The target is protein TonB from an unclassified Pseudoalteromonas.

Target sequence: MYTNTQTDSPAKWVVKIEPKYPEDAAKNSVEGYLKFKAIVNEVGALERVEVIESVPKGVFEKEGLRALKLWRFKPALLSGRLVKVEYTNTLEWKL

Starting nanobody, numbered sequentially along the chain: QVQLQESGGGLVQPGGSLRLSCAASGTIDRFSVMGWYRQAPGKERELVASIFILDETIYAESVEGRFTISRDNVKNTLYLQMNSLKPEDTAMYYCRDLLTNSWGQGTQVTVSS

Co-folded model of the target and the binder:
């Protein structure tokens, strides 16, 4: 397993589905974020998505994880091979 | 299962051009993830070019600027345009659908010195 800095060409986002704002959170003016780690695989999809931090807990996880399943990437390249790389990012919900 | 059939290989002089085609039994569109690989005698099969969703592309360093991967959604065909061919490009070329891990049987490209 590699990090993007260990590759000759890092994995790059191509399709980013913006997560929806949960209705209850929007009605109550709740903002927050979901920090996650995952693997960008050799076909440009996220796998093994793991929530590192979700603030507030229980508010954004369901929608965040749904959106992440739809994200697509250009895979990383190392020594002429498509490789899996670790990927981390933060989804934010702001009004 | 996707069935893949390559064509367009042949014998060509250095500096020449060939266009390889890969006909697919299934749909090829902007969400397909496909590629061309090659294997020279005594060497491991290596990536030549790959096309990802929304037509994002990756090329092996040795062919960048000379080869172009593309697809035709109407004909369900993947292409590899090979220009400025060198003897080092001599290999069996394979089409691959990365999502199903399906391979064609290959088409021979020979560049005579």
């Amino acid at each position: 397993m590699y990090t993007n800095t260990q590759t000759d060409s890092p994995a790059k986002w191509v399709v980013k589905i913006e997560p929806k704002y949960p209705e209850d959170a929007a009605k109550n003016s709740v903002e927050g974020y979901l920090k996650f780690k995952a693997i960008v695989n050799e076909v440009g999809a996220l796998e093994r998505v793991e929530v590192i931090e979700s603030v507030p807990k229980g508010v954004f996880e369901k929608e965040g994880l749904r959106a992440l399943k739809l994200w697509r990437f250009k895979p990383a390249l190392l020594s002429g091979r498509l490789v899996k790389v670790e990927y981390t990012n933060t989804l934010e919900w702001k009004l | 299962q996707v069935q893949l059939q390559e064509s367009g290989g042949g014998l060509v002089q250095p500096g020449g051009s060939l266009r390889l085609s890969c006909a697919a039994s299934g749909t090829i569109d902007r969400f397909s993830v496909m590629g061309w690989y090659r294997q020279a005698p005594g060497k491991e099969r290596e990536l030549v070019a790959s096309i990802f969703i929304l037509d994002e592309t990756i090329y092996a360093e040795s062919v960048e600027g000379r080869f172009t991967i593309s697809r035709d959604n109407v004909k369900n065909t993947l292409y590899l345009q090979m220009n400025s061919l060198k003897p080092e490009d001599t290999a069996m070329y394979y089409c691959r659908d990365l999502l199903t891990n399906s391979w064609g049987q290959g088409t021979q490209v020979t560049v005579s010195s």

All structures and outcomes here come from computational predictions, with no affinities measured.

## Design 1: positions 53 and 54

The edits are isoleucine 53 to tryptophan and leucine 54 to alanine, in the binder's CDR2. Both old residues touch target Val14 and Val15, and Ile53 also reaches target Arg72. The pair outperforms the starting nanobody in silico and becomes the parent sequence.

Trp53 hydrogen-bonds to the target's Val43 backbone and lies against Gly44 and Arg72, while Ala54 keeps only Val14. Binder Glu56 gains salt bridges to target Lys12 and Lys74. These polar contacts may more than repay the lost hydrophobic packing.

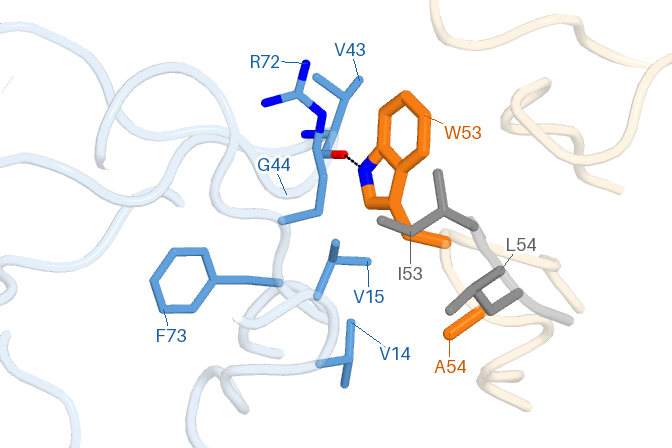
Ile53 to Trp and Leu54 to Ala near target Val14, Val43 and Arg72, with old side chains gray, new ones orange and target residues blue. The close-ups each come from a single predicted structure, whose polar contacts are dashed; a bond that most other predictions lack is treated as absent in the text.

## Design 2: positions 53 and 56

This design changes tryptophan 53 to aspartate and glutamate 56 to tryptophan, the residues behind that hydrogen bond and both salt bridges. It underperforms the parent sequence badly in silico.

No reliable binding mode emerges. Aspartate might have suited target Arg72, but removing both sets of polar contacts while adding bulk at 56 is probably too much.

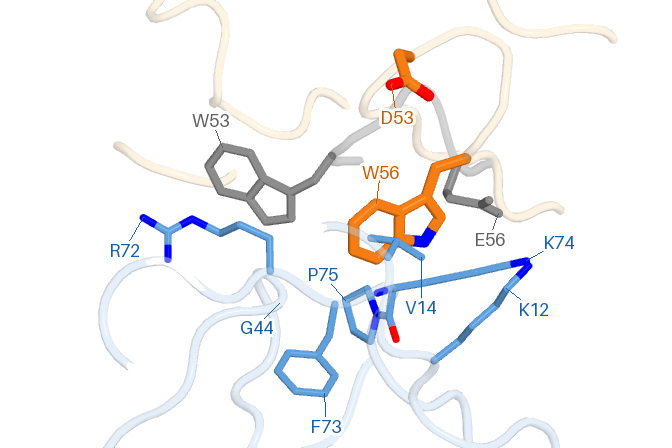
Trp53 to Asp and Glu56 to Trp, laid onto the earlier pose near target Lys12, Arg72 and Lys74.

## Design 3: positions 58 and 99

Next come isoleucine 58 to phenylalanine and, in CDR3, leucine 99 to isoleucine. Ile58 rests on target Lys74 and Leu77, and Leu99 on target Val43. In silico, the variant underperforms.

Ile99 keeps its contact, but Phe58 touches only Leu77. Binder Phe52 now meets target Lys74, while binder Glu56 loses its salt bridge there, so the larger ring may disturb the arrangement around that lysine.

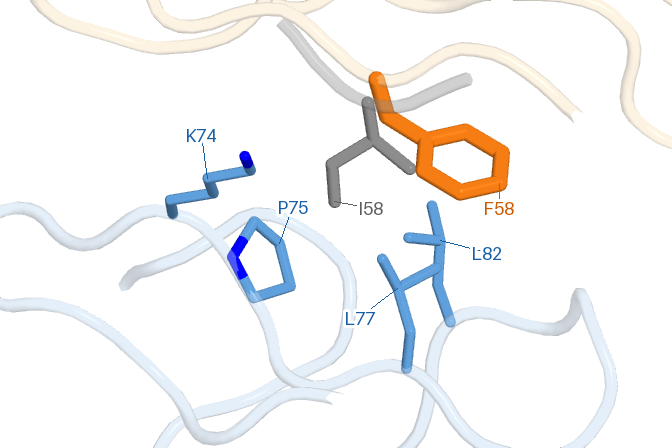
Ile58 to Phe beside target Lys74, Pro75 and Leu77.

## Design 4: positions 50, 53, 56 and 99

Four edits come together: serine 50 to glycine, tryptophan 53 to alanine, glutamate 56 to serine and leucine 99 to asparagine. Ser50 has no steady contact, Trp53 and Glu56 hold their polar links to the target, and Leu99 touches target Val43. The combination outperforms the parent sequence in silico and replaces it.

Ala53 sits against target Arg72 and Ser56 against Lys74. Gly50 makes no lasting contact, and Asn99 only grazes target Val43, which binder Val33 now touches. The hydrogen bond and salt bridges are evidently dispensable. Smaller side chains may let CDR2 settle more comfortably, though no single edit can be credited.

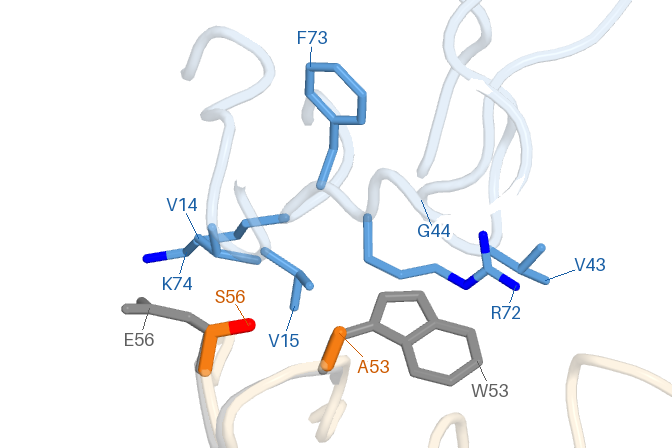
Trp53 to Ala and Glu56 to Ser near target Val14, Arg72 and Lys74.

## Design 5: positions 52 and 99

Here the edits are phenylalanine 52 to leucine and asparagine 99 to arginine. Phe52 lies on target Pro75 and Leu82, while Asn99 skims target Val43. The result underperforms by a wide margin in silico.

The complex cannot be placed with confidence. Aromatic rings pack well against proline, and leucine may be a poor substitute, although the long, charged Arg99 could also be responsible.

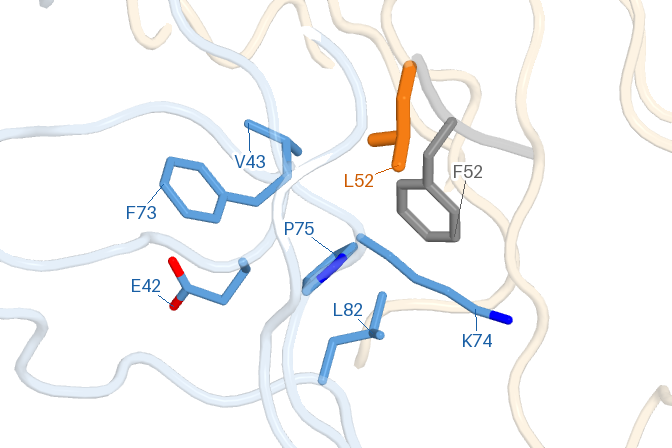
Phe52 to Leu beside target Pro75 and Leu82.

## Design 6: positions 53 and 54

The edits are alanine 53 to serine and alanine 54 to methionine, at residues touching target Arg72 and Val14 respectively. Together they underperform in silico.

Ser53 stays on Arg72 without gaining a hydrogen bond, and Met54 moves to target Val15. The longer side chain may not fit where alanine does.

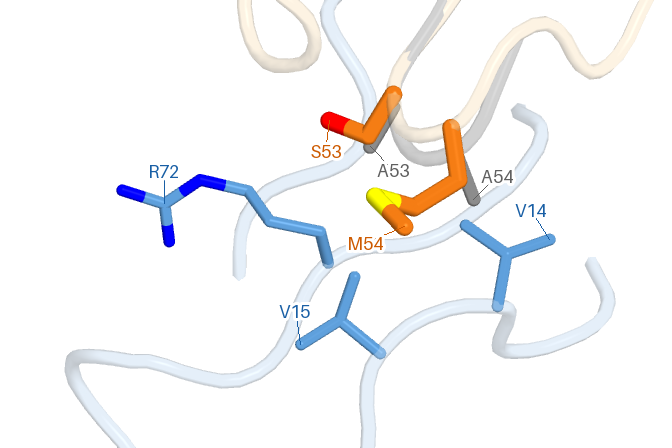
Ala53 to Ser and Ala54 to Met near target Val14, Val15 and Arg72.

## Design 7: positions 52 and 99

This design combines phenylalanine 52 to methionine, over target Pro75 and Leu82, with asparagine 99 to valine, at the edge of target Val43. In silico, it underperforms heavily.

Again there is no dependable pose. Since position 99 has already accepted hydrophobic residues, suspicion falls on replacing a flat, rigid ring with flexible methionine.

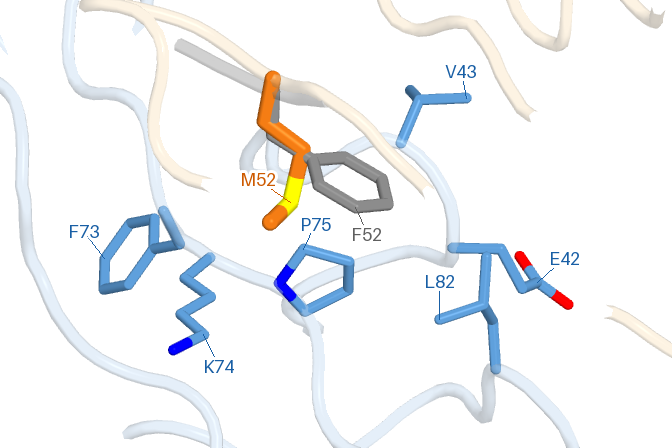
Phe52 to Met, laid onto the earlier pose near target Pro75 and Leu82.

## Design 8: positions 56 and 58

Serine 56 to valine is paired with isoleucine 58 to leucine. Both old residues contact target Lys74, and Ile58 also covers Pro75 and Leu77. The in silico comparison has this design underperforming.

Val56 adds target Val14, but Leu58 loses Pro75, and binder Thr57 loses its backbone hydrogen bond to Lys74. Leucine branches farther from the backbone than isoleucine, so shape may matter here as much as hydrophobicity.

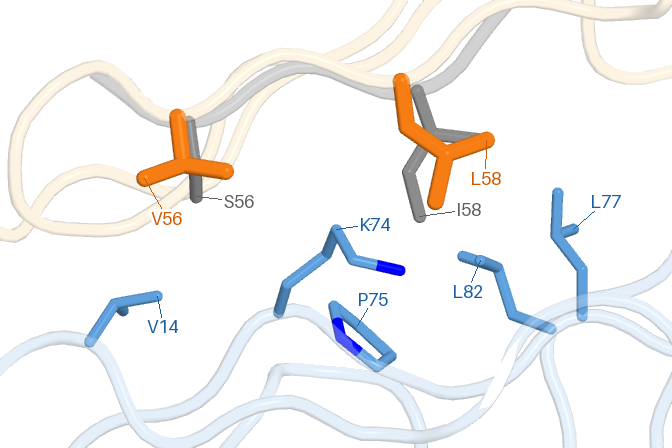
Ser56 to Val and Ile58 to Leu near target Val14, Lys74, Pro75 and Leu77.

## Design 9: positions 33 and 99

The edits are valine 33 to leucine, in CDR1, and asparagine 99 to methionine. Val33 contacts target Val43, which Asn99 only brushes. Against the parent sequence, the pair underperforms in silico.

Both new residues pack against Val43. Binder Leu47, in the framework, gains a backbone hydrogen bond with target Gly80, and binder Leu98 reaches target Leu82. These added contacts do not explain the result.

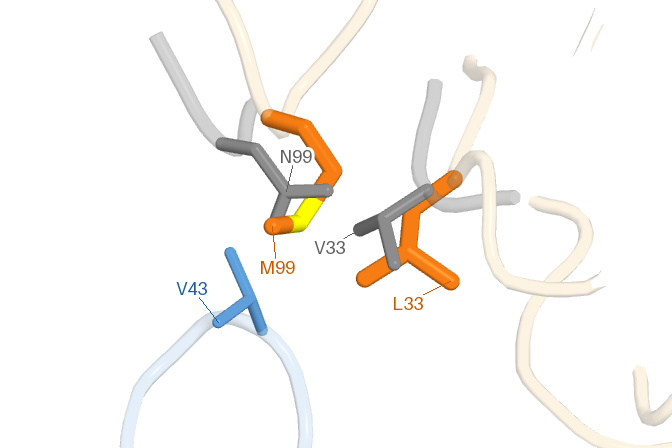
Val33 to Leu and Asn99 to Met around target Val43.

## Design 10: positions 53, 56, 58 and 98

This set is alanine 53 to threonine, serine 56 to asparagine, isoleucine 58 to valine and leucine 98 to asparagine. In order, the old residues touch target Arg72, Lys74, the Lys74/Pro75/Leu77 patch and Val43. It underperforms severely in silico.

The binder's placement becomes uncertain. Val58 and Asn98 both offer less hydrophobic surface, a plausible cost, but the four effects cannot be separated.

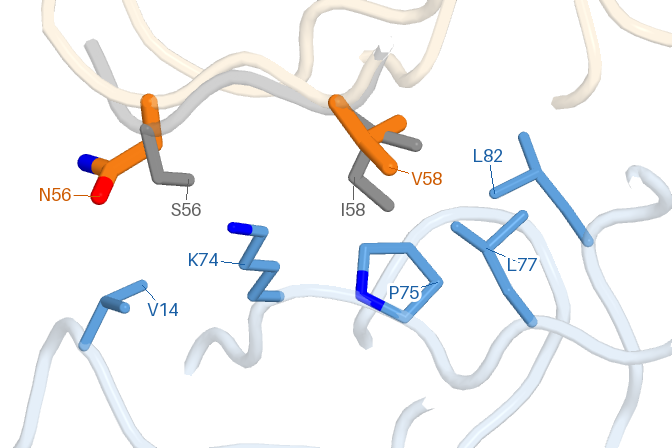
Ser56 to Asn and Ile58 to Val near target Lys74, Pro75 and Leu77.

## Design 11: positions 54 and 98

Alanine 54 to leucine comes with leucine 98 to phenylalanine. Ala54 touches target Val14, and Leu98 touches target Val43. A large gap opens in silico, with the variant underperforming.

Phe98 spans target Val43 and Leu82, while Leu54 trades Val14 for Val15, as methionine did. Extra bulk may shift the loops unfavorably, but the contacts hardly account for so large a drop.

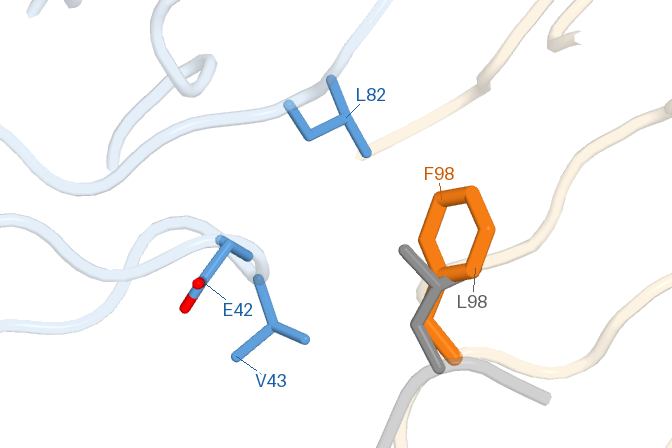
Leu98 to Phe near target Glu42, Val43 and Leu82.

## Design 12: positions 52 and 57

The edits are phenylalanine 52 to leucine and threonine 57 to tryptophan. Phe52 covers target Pro75 and Leu82, and Thr57 makes a backbone hydrogen bond to target Lys74. This design greatly underperforms in silico.

No convincing complex forms. Leu52 has now given this result with two different partners, which points to the missing ring, though Trp57 may add strain.

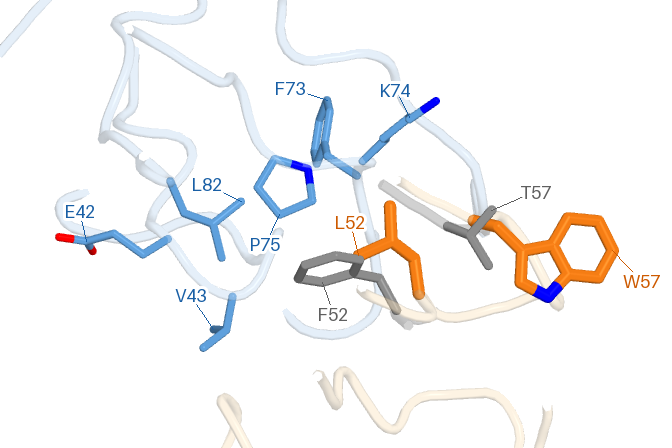
Phe52 to Leu and Thr57 to Trp near target Lys74, Pro75 and Leu82.

## Design 13: positions 33 and 53

Here valine 33 to methionine, facing target Val43, joins alanine 53 to threonine, facing target Arg72. In silico, the pair underperforms dramatically.

The pose is unresolved. Size alone at 53 is an unlikely cause, since isoleucine and tryptophan both fit in earlier designs. Threonine's hydroxyl or methionine's length could be the difficulty.

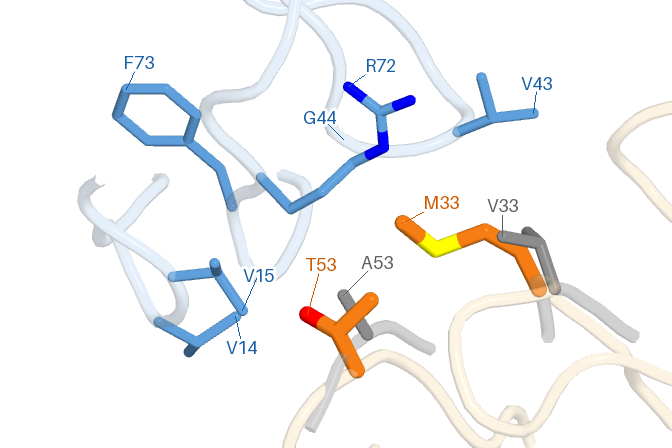
Val33 to Met and Ala53 to Thr near target Val43 and Arg72.

## Design 14: positions 52 and 58

This design makes phenylalanine 52 to valine and isoleucine 58 to glutamate. The old residues share target Pro75, with Phe52 extending to Leu82 and Ile58 to Lys74 and Leu77. It underperforms the parent sequence by a long way in silico.

There is no trustworthy pose. Glutamate could in principle pair with Lys74, but a charge and a short valine probably leave this hydrophobic patch poorly covered.

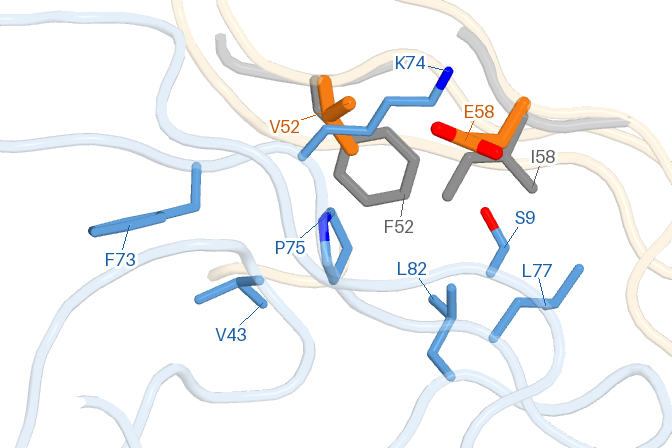
Phe52 to Val and Ile58 to Glu, laid onto the earlier pose near target Lys74, Pro75, Leu77 and Leu82.

## Design 15: positions 52, 56, 58 and 98

The edits are phenylalanine 52 to tyrosine, serine 56 to glutamine, isoleucine 58 to leucine and leucine 98 to phenylalanine. The first three old residues cover the target from Lys74 to Leu82, and Leu98 meets target Val43. The variant underperforms sharply in silico.

Its docking is uncertain despite the retained ring. Tyrosine's hydroxyl may be hard to bury, but Leu58 and Phe98 have each already appeared in an underperforming design.

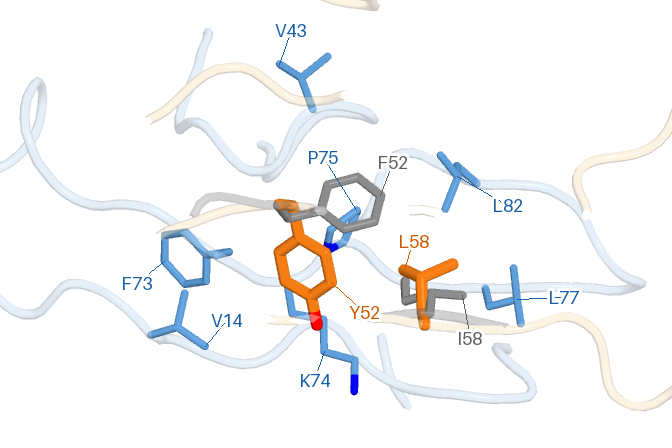
Phe52 to Tyr and Ile58 to Leu, laid onto the earlier pose near target Pro75, Leu77 and Leu82.

## Design 16: positions 32 and 33

Both edits lie in CDR1: serine 32 to aspartate and valine 33 to alanine. Ser32 has no persistent contact, and Val33 touches target Val43. This pair outperforms the parent sequence in silico and is carried forward.

Asp32 forms a salt bridge with target Arg72, and Ala33 still reaches Val43, although binder Thr57 loses its hydrogen bond to target Lys74. The new charge pair is a likely contributor, perhaps helped by the smaller neighbor.

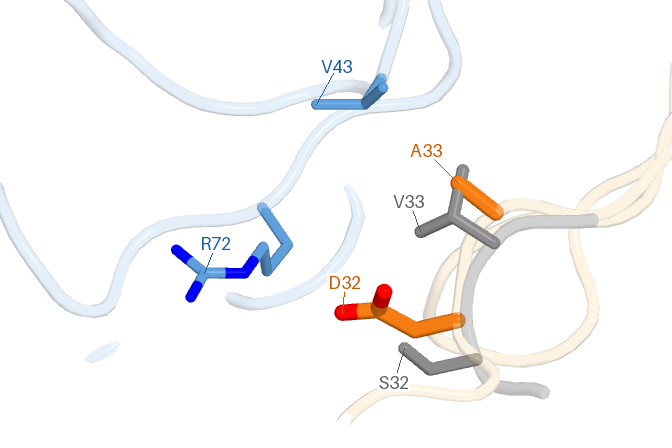
Ser32 to Asp and Val33 to Ala beside target Arg72 and Val43.

## Design 17: positions 56 and 57

Next are serine 56 to glycine and threonine 57 to isoleucine. Ser56 rests on target Lys74, which Thr57 now only skims. In silico, the design underperforms the new parent sequence by a large margin.

Both new residues merely graze the target. Binder Ala53 replaces Ala54 against target Val14, and binder Phe52 and Leu98 gain target Val43. Glycine may loosen CDR2 while giving up the packing on Lys74.

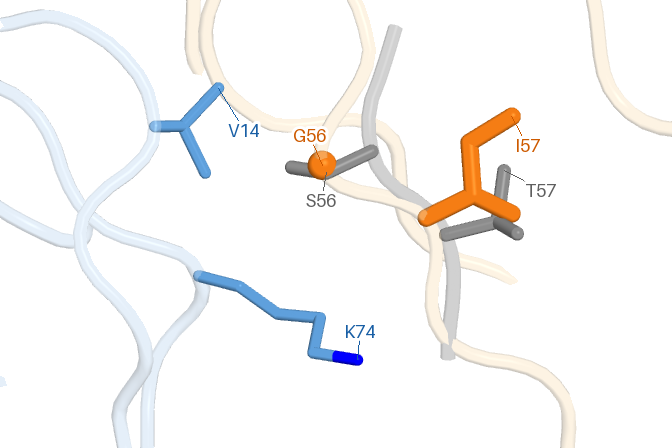
Ser56 to Gly and Thr57 to Ile near target Val14 and Lys74.

## Design 18: positions 52 and 56

The edits are phenylalanine 52 to tryptophan, over target Pro75 and Leu82, and serine 56 to isoleucine, against target Lys74. This combination underperforms in silico.

Trp52 keeps both contacts, adds target Val43 and hydrogen-bonds to the target's Glu42 backbone. Ile56 keeps Lys74 and reaches target Val14, which binder Ala54 loses, and binder Leu98 gains target Leu82. The larger ring seems to be accommodated, but the added bulk may displace the loop.

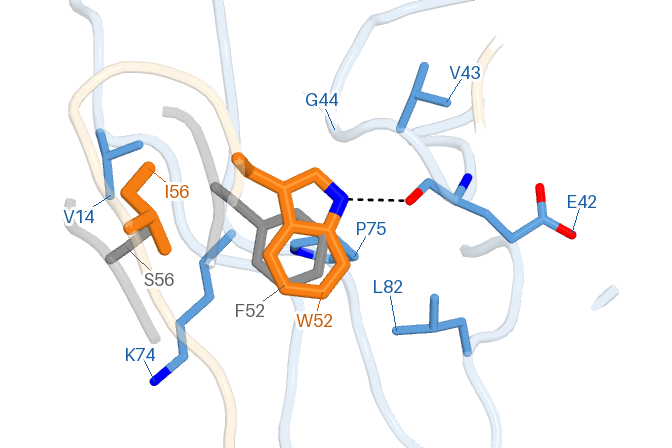
Phe52 to Trp and Ser56 to Ile near target Val14, Glu42, Lys74, Pro75 and Leu82.

## The resulting nanobody

Design 16 is the best overall. It far outperforms the starting nanobody in silico, with a confidently predicted interface, and carries Asp32, Ala33, Gly50, Ala53, Ala54, Ser56 and Asn99.

Final sequence: QVQLQESGGGLVQPGGSLRLSCAASGTIDRFDAMGWYRQAPGKERELVAGIFAADSTIYAESVEGRFTISRDNVKNTLYLQMNSLKPEDTAMYYCRDLNTNSWGQGTQVTVSS

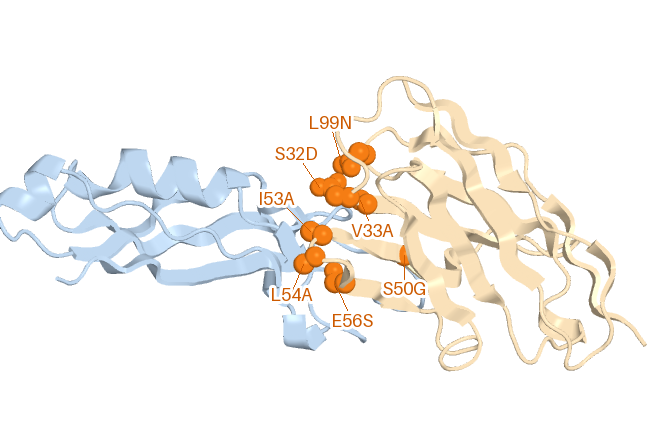
The final complex, with the target pale blue, the binder pale orange and side chains that differ from the start as orange spheres.

## What this target wants

The predictions favor hydrophobic cover for the target's Pro75, Leu77 and Leu82, supplied by binder Phe52, Ile58 and framework Leu47. Among replacements at 52, only tryptophan keeps a confident pose, and every design that replaces Ile58 underperforms.

Around that core they favor small binder side chains: Ala33 on target Val43, Ala53 on Arg72, Ala54 on Val14 and Ser56 on Lys74. They also favor an acidic residue at binder position 32 to pair with target Arg72.

They argue against losing the ring at 52, adding bulk at 33, 54 or 98, and placing glycine or a large hydrophobic residue at 56. Because every design combines edits, these preferences are inferred from patterns. Extra contacts alone are a poor guide, as several designs gain them and still underperform in silico.